Redesigning a minibinder against a Streptomyces Suppressor of fused-like protein

The target was a Suppressor of fused-like domain-containing protein from Streptomyces.

Target sequence: MNRVVRGATGFWGQGDAPVPQVDVVAFKTACHVAARSIRATVGEVTSAGVTPNFHMALITAPGIRSTVLCHTVLPVVAFVARSPQAGAPLADFTSPPAWADAFELGGFRLLGVEELSMPLAAADTSELAEAELEQVRYWHPSTVGELMFNWWD

Starting binder: MSEEELRELVEEFLEEMKRRFRERLRRTDLDSREEIQELMAFAFELKQEMVEEIAEISGKTIQEIKQFLRQYRDEYRPPIDIVRELLRR

Predicted starting complex, target first:
Amino acid sequence: MNRVVRGATGFWGQGDAPVPQVDVVAFKTACHVAARSIRATVGEVTSAGVTPNFHMALITAPGIRSTVLCHTVLPVVAFVARSPQAGAPLADFTSPPAWADAFELGGFRLLGVEELSMPLAAADTSELAEAELEQVRYWHPSTVGELMFNWWD
Amino acid sequence: MSEEELRELVEEFLEEMKRRFRERLRRTDLDSREEIQELMAFAFELKQEMVEEIAEISGKTIQEIKQFLRQYRDEYRPPIDIVRELLRR
């Protein structure tokens, strides 16, 4: 079952229980652990703010340039070919590199391109909160990835 | 800060956000999709600045301010709604 869990949009309704937040320090630590395994550098980690609903880091070494995103609510990470642009749907998801297994040691699940590229119509969105469904109706994401990593407010 | 004081603060920032958006919109070349995309980024930046400043002044968390702003949806959505319409053209 391809189910999108409650909180996947990063959006909550008025009166909902407090939204769990991924520890950004844990994400930064995982980035540095992953980068050390391949002697790479971690650039400045961009923390999520009012928008978007993800943290971002660039990991670089000779022949390697990987942008990694970390969801603010779910302990999941994804890789993109290009740095996200404010307001634009994310469509450049790539497969996690082999060295990304270090993120799993940090408690994060790696999201693959197959999952993220899944058309939203094929996914089960019944668990989303009403406030999340309102956002989905407004922004009309095409894929699970666009729903999960967004600039919505 | 009292709820009334927070409401007044939020309303002041909403008016400033709308003013800054209208000014930038007037200077945007509506025949340029690149400039319209930059306008979208600007609209998101305005909201982020507003929420961060309100949180700083009020002593409340960003999440608390975002929840408070839900009652003002009809006032803070129009900049983004306008740019979405422009991008559909």

All structures and binding outcomes described here were predicted by computation, and none was measured.

The first step, Arg70Leu/Arg84Phe in the binder's third helix, was predicted to be neutral. Leu70 still lay against target Phe11 and Phe84 against target Trp139, but the arginines' hydrogen bonds to the target backbone at Trp12 and Tyr138 were gone, as was the packing of position 84 against target Tyr138. The starting design remained the incumbent, the best design so far and the basis for the next step.

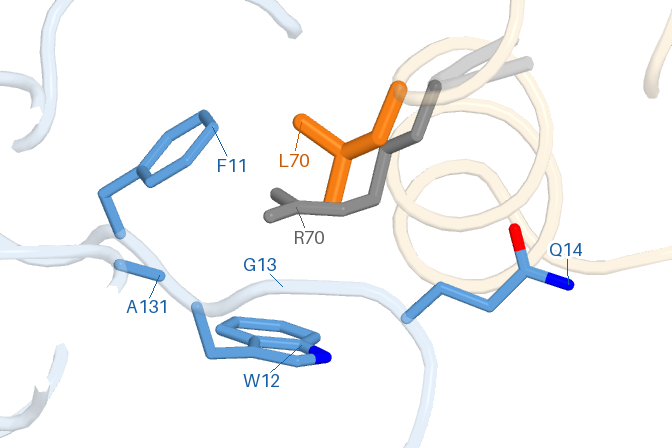
Arg70Leu, with the old side chain in gray, the new one in orange, and target residues including Phe11 and Trp12 in blue. Here and below, any dashes link polar atoms that lie close in one sampled model; the text follows the consensus of the predictions, so the two can differ.

Glu35Asp, in the second helix, ranked about level with the incumbent and was not kept. Neither acid made a lasting contact with the target.

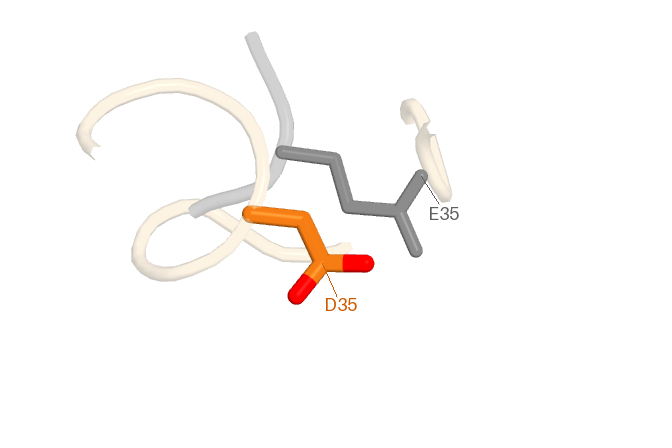
Glu35Asp, with no target residue near enough to show.

Tyr72Phe/Glu75Lys, in the third helix, also left predicted affinity about the same and was set aside. Neither position engaged the target before or after, which may be why removing a hydroxyl and reversing a charge mattered so little.

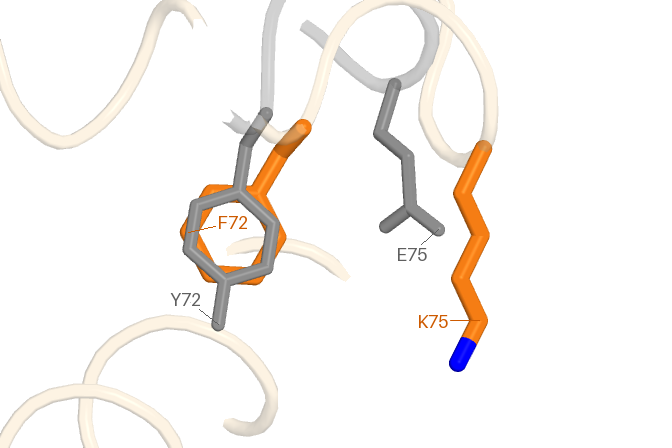
Tyr72Phe/Glu75Lys, with the old binder overlaid on the new pose and no target residue nearby.

Gln63Glu, in the third helix, was predicted to be beneficial and became the incumbent. The glutamine had no stable partner, and the similarly sized but negatively charged glutamate only grazed target Trp12. So faint a contact does not explain the gain.

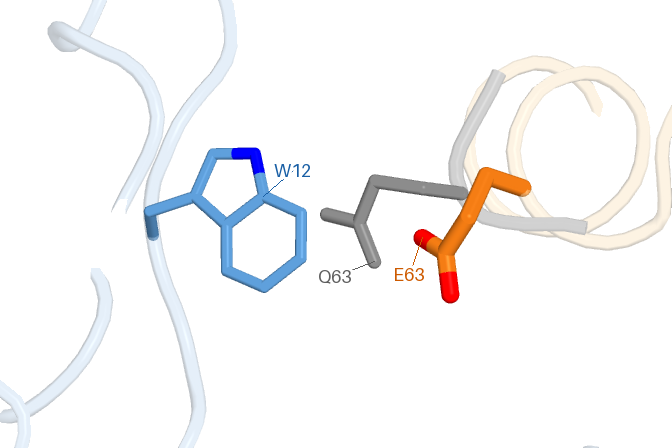
Gln63Glu beside target Trp12.

Arg77Val ranked about the same as the new incumbent and was not adopted. From the third helix, the arginine had hydrogen-bonded to target Gln135, rested against target Tyr138, and held target Asp153 by a salt bridge and a hydrogen bond to its backbone. Valine kept none of this, although binder Phe44 gained a contact with target Thr51. A well-connected residue can evidently still be replaceable.

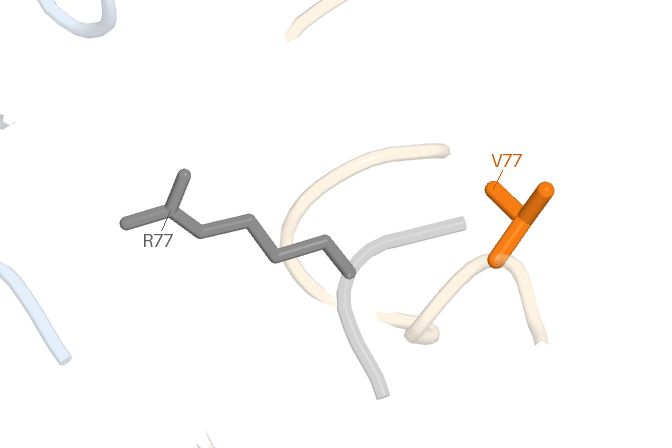
Arg77Val, with the old binder overlaid on the new pose and no target residue in range.

Arg73Ile, one helical turn away, was likewise predicted to be neutral, and the incumbent stood. It removed a salt bridge to target Glu134. Exposed charge pairs often contribute little because water competes for both partners, and that may have applied here.

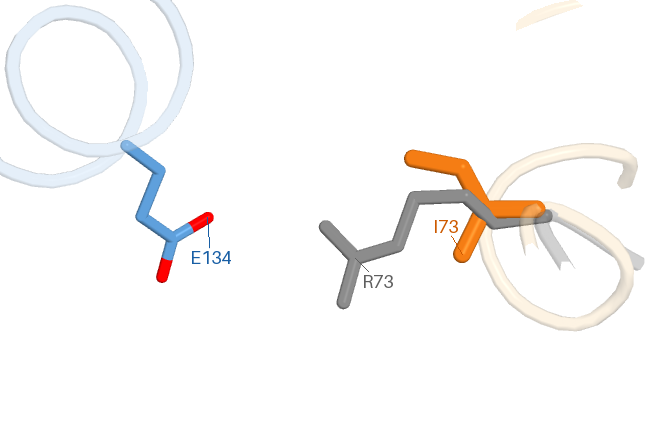
Arg73Ile and target Glu134.

Asp81Phe lowered predicted affinity and was rejected. The aspartate, late in the third helix, had hydrogen-bonded to target Tyr138 and packed against it. Phenylalanine cannot make that bond, a plausible cause of the loss, but the variant could not be placed reliably enough to read its contacts.

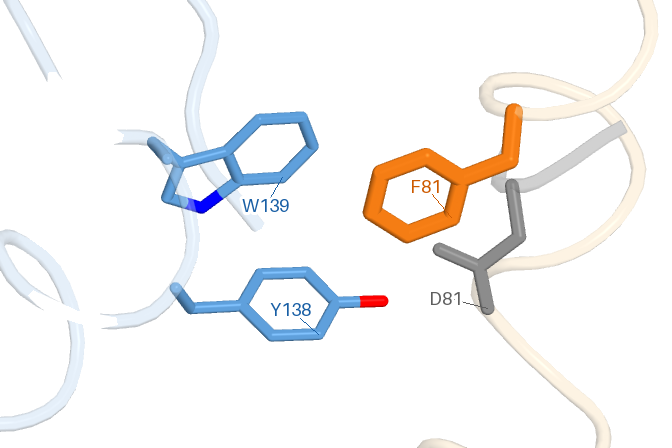
Asp81Phe with target Tyr138 and Trp139.

Gln48Ser/Arg70His ranked far better and became the incumbent. In the second helix, Ser48 lay against target Val50, as the glutamine had. In the third, His70 gave up the arginine's hydrogen bond to the backbone of target Trp12 and settled against Ala131, Glu134 and Gln135 on a target helix, where a compact polar ring may fit better than a long, flexible cation.

Neighboring contacts changed too. Binder Glu52 reached target Val50, binder Arg73 packed against target Glu134, and binder Arg77 moved its salt bridge from target Asp153 to that same glutamate. This step alone could not divide the credit between the two substitutions.

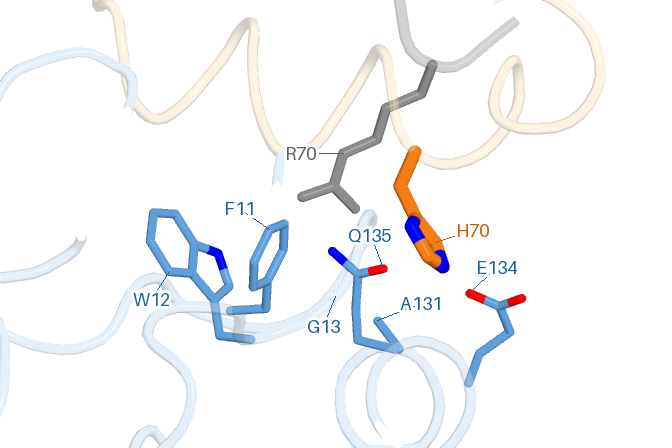
Arg70His among target Phe11, Trp12, Ala131, Glu134 and Gln135.

Glu52Lys/Ile80Glu was predicted to be strongly deleterious and was discarded. Lys52 still touched target Val50. In the third helix, however, Ile80 had packed against target Trp139, and its replacement put a negative charge near target Asp153. The binder shifted, and its Phe44 also lost target Trp139. Repulsion and lost hydrophobic packing are likely causes, though neither substitution was tested alone.

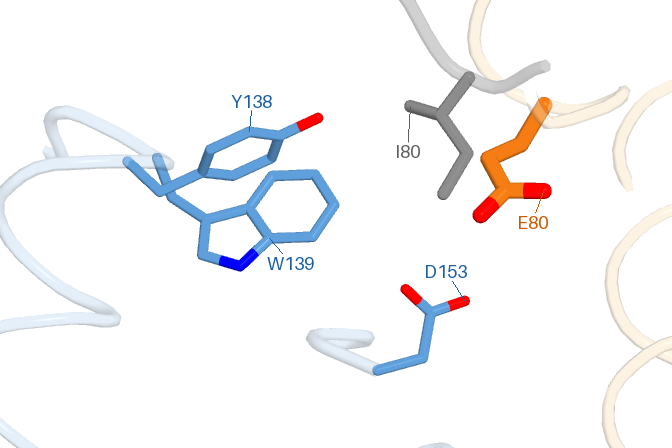
Ile80Glu with target Tyr138, Trp139 and Asp153.

His70Lys ranked worse, so the histidine stayed. Lysine found no steady partner where the ring had met the target helix. The binder moved, and its Arg77 salt bridge returned from target Glu134 to target Asp153. This suggested that the histidine's fit counted for more than a positive charge near the glutamate.

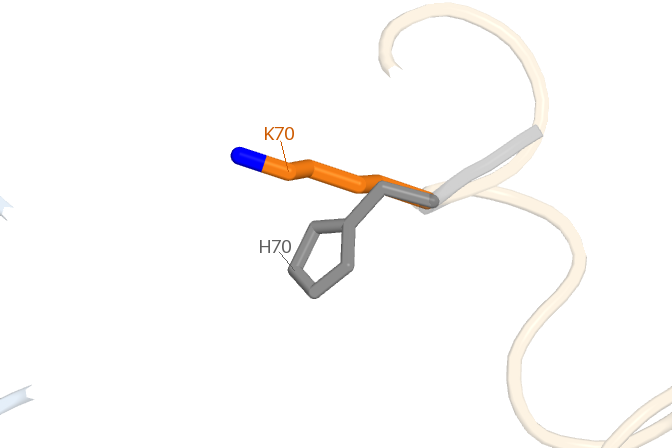
His70Lys, with the old binder overlaid on the new pose and no target residue close enough to draw.

With Ser48Met/Arg84Ala, predicted affinity was much lower, and the pair was dropped. Met48 touched target Thr51 as well as Val50, while Ala84, like the arginine before it, only brushed target Tyr138 and Trp139. The pose changed, separating binder Glu52 from target Val50 and binder Arg73 from target Glu134. The bulkier methionine may have displaced the binder, but the alanine could share the blame.

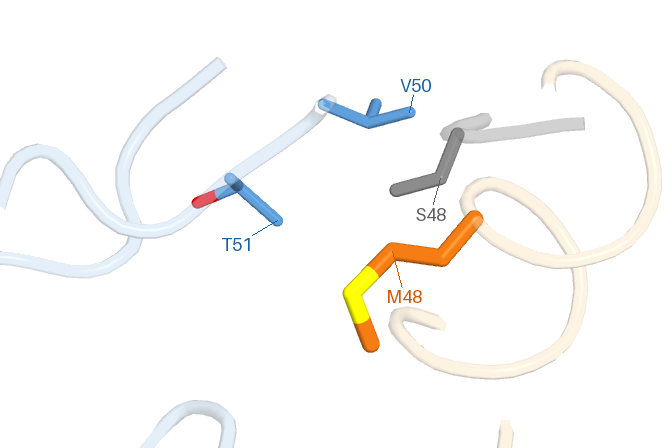
Ser48Met beside target Val50 and Thr51.

The Gln67Met/Phe68Leu variant, altered in the third helix, was expected to be a much weaker binder and was not kept. Gln67 had lain against target Phe11 and Trp12 and hydrogen-bonded to the latter's backbone. Met67 lost that bond and met target Phe11, Ala131, Glu134 and Gln135 in a shifted pose, perhaps intruding on the patch used by binder His70. Position 68 had no stable target contact in either form, though an effect on the binder's own fold was possible.

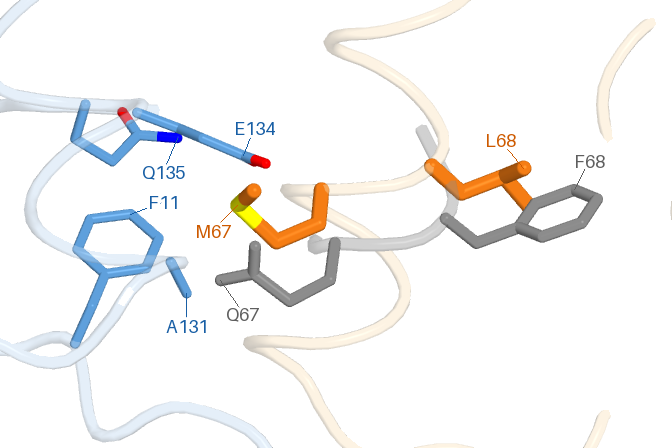
Gln67Met/Phe68Leu, with the old binder overlaid on the new pose, beside target Phe11, Ala131, Glu134 and Gln135.

Glu63Leu/His70Arg ranked far worse and was rejected. Leu63 lost the glutamate's glancing contacts with target Gly10 and Gln21. Arg70 left the target helix and only skimmed the target loop from Trp12 to Gln14, while binder Arg77 lost its bonds to target Glu134 and Gln135. The result fitted a preference for histidine at position 70, although losing Glu63 may also have hurt.

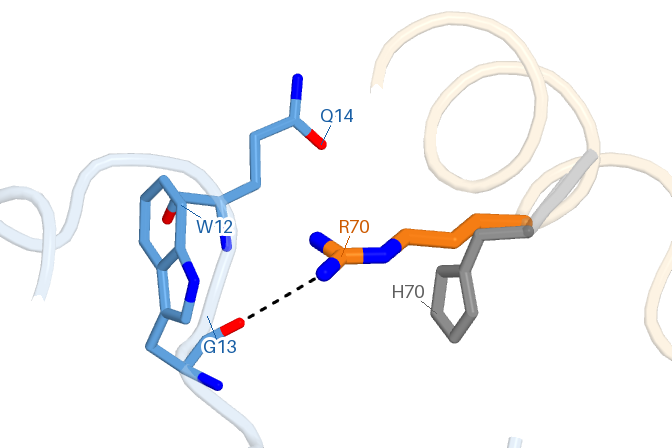
His70Arg, with the old binder overlaid on the new pose, near target Trp12, Gly13 and Gln14.

Lys47Leu, in the second helix, was predicted to be deleterious, and the lysine was retained. Both side chains lay against target Asp153, but leucine offers a carboxylate no complementary charge, which probably made it the poorer neighbor. Binder Arg73 and Arg77 also lost some of their hold on target Glu134.

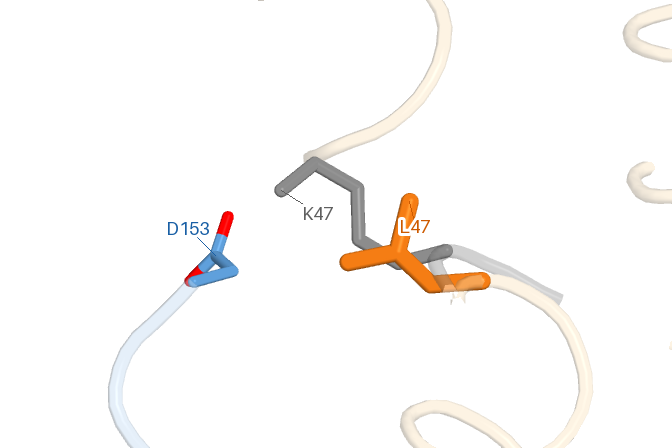
Lys47Leu next to target Asp153.

Phe44Glu/Ile80Phe gave far lower predicted affinity and was discarded. From the second helix, Phe44 had nestled against target Gly87, Trp139 and Trp151, and Ile80 had shared that same Trp139. A carboxylate would be expected to suit this aromatic patch poorly, but the variant's pose was too uncertain to show what either new residue did.

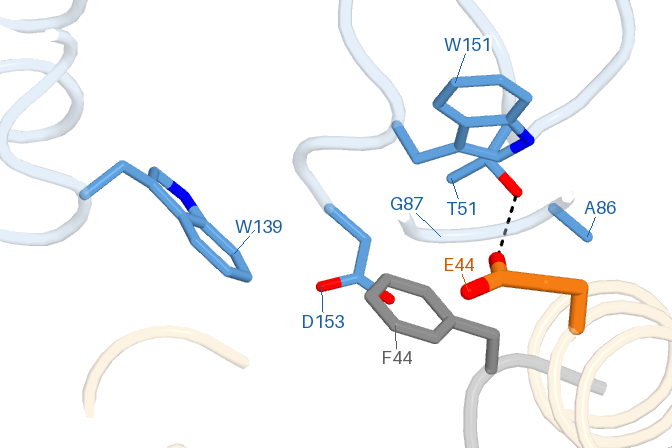
Phe44Glu with target residues including Gly87, Trp139, Trp151 and Asp153.

Phe68Asp/Tyr76Asn ranked far below the incumbent, which stayed in place. Of these third-helix residues, only Tyr76 had reached the target, lightly touching its Asp153, and neither replacement made a lasting contact. Yet the binder shifted, and its Arg73 and Arg77 lost their salt bridges to target Glu134. The direct contacts explain little here, but the rings may have supported the binder's own structure.

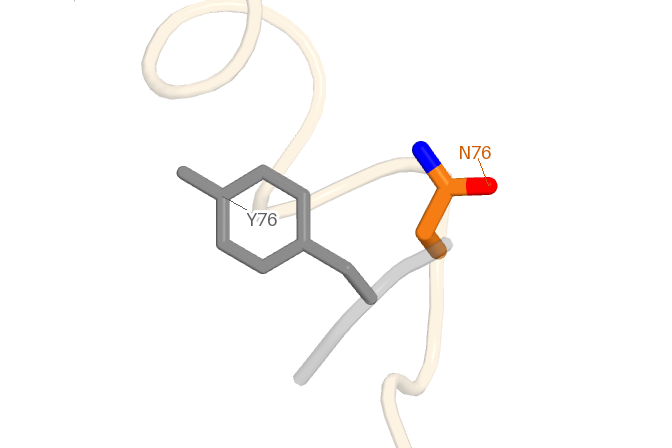
Tyr76Asn, with the old binder overlaid on the new pose and no target residue nearby.

Ile80Phe on its own was predicted to be beneficial and became the incumbent. Like the isoleucine, Phe80 packed against target Trp139, where its ring presumably offered a broader surface. Elsewhere, binder Met40, Gln67 and Arg84 gained contacts with target Gly87, Gln14 and Tyr138, respectively. The result also pointed to Phe44Glu as the likely cause of the loss when the two were combined.

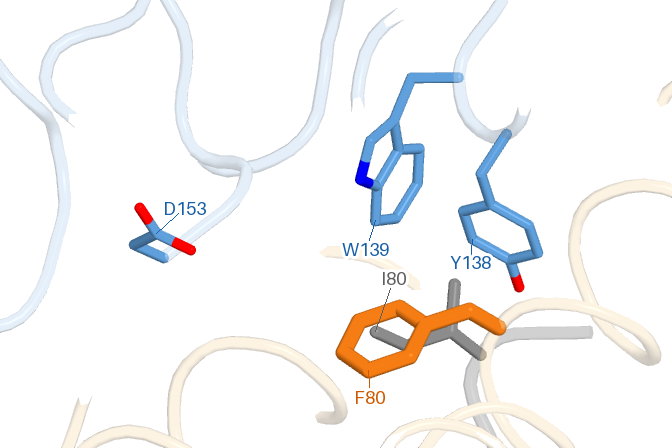
Ile80Phe with target Tyr138, Trp139 and Asp153.

The best design overall thus carried Gln48Ser/Gln63Glu/Arg70His/Ile80Phe. It ranked far better than the start, and its interface was predicted with confidence.

Final binder: MSEEELRELVEEFLEEMKRRFRERLRRTDLDSREEIQELMAFAFELKSEMVEEIAEISGKTIEEIKQFLHQYRDEYRPPFDIVRELLRR

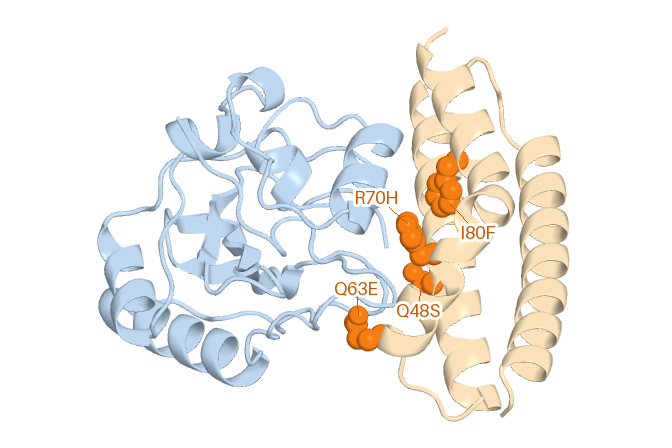
The final complex, with the target in pale blue, the binder in pale orange, and the side chains that differ from the start as orange spheres.

Against this target, the predictions favor aromatic side chains at binder positions 44 and 80, with Phe44 against target Gly87, Trp139, Trp151 and Trp152, and Phe80 sharing target Trp139. They favor histidine over lysine, and probably arginine, at position 70, beside target Phe11, Glu134 and Gln135. Binder Ser48, Val51, Glu52, Ile62 and Lys66 surround target Val50, and a small residue seems to suit position 48, although it was never varied alone.

Among polar residues, the predictions favor Lys47 near target Asp153, Asp81 as a hydrogen-bond partner for target Tyr138, and Glu63 and perhaps Gln67 by target Trp12. Binder Arg73 and Arg77 were each replaceable early on, but after His70 arrived, weakened contact with target Glu134 repeatedly accompanied worse rankings. The changes to avoid are hydrophobic replacements like those tried at 47 and 81 and, on the evidence of paired substitutions, acids at 44 or 80 and the removal of the rings at 68 and 76, even though those rings hardly meet the target.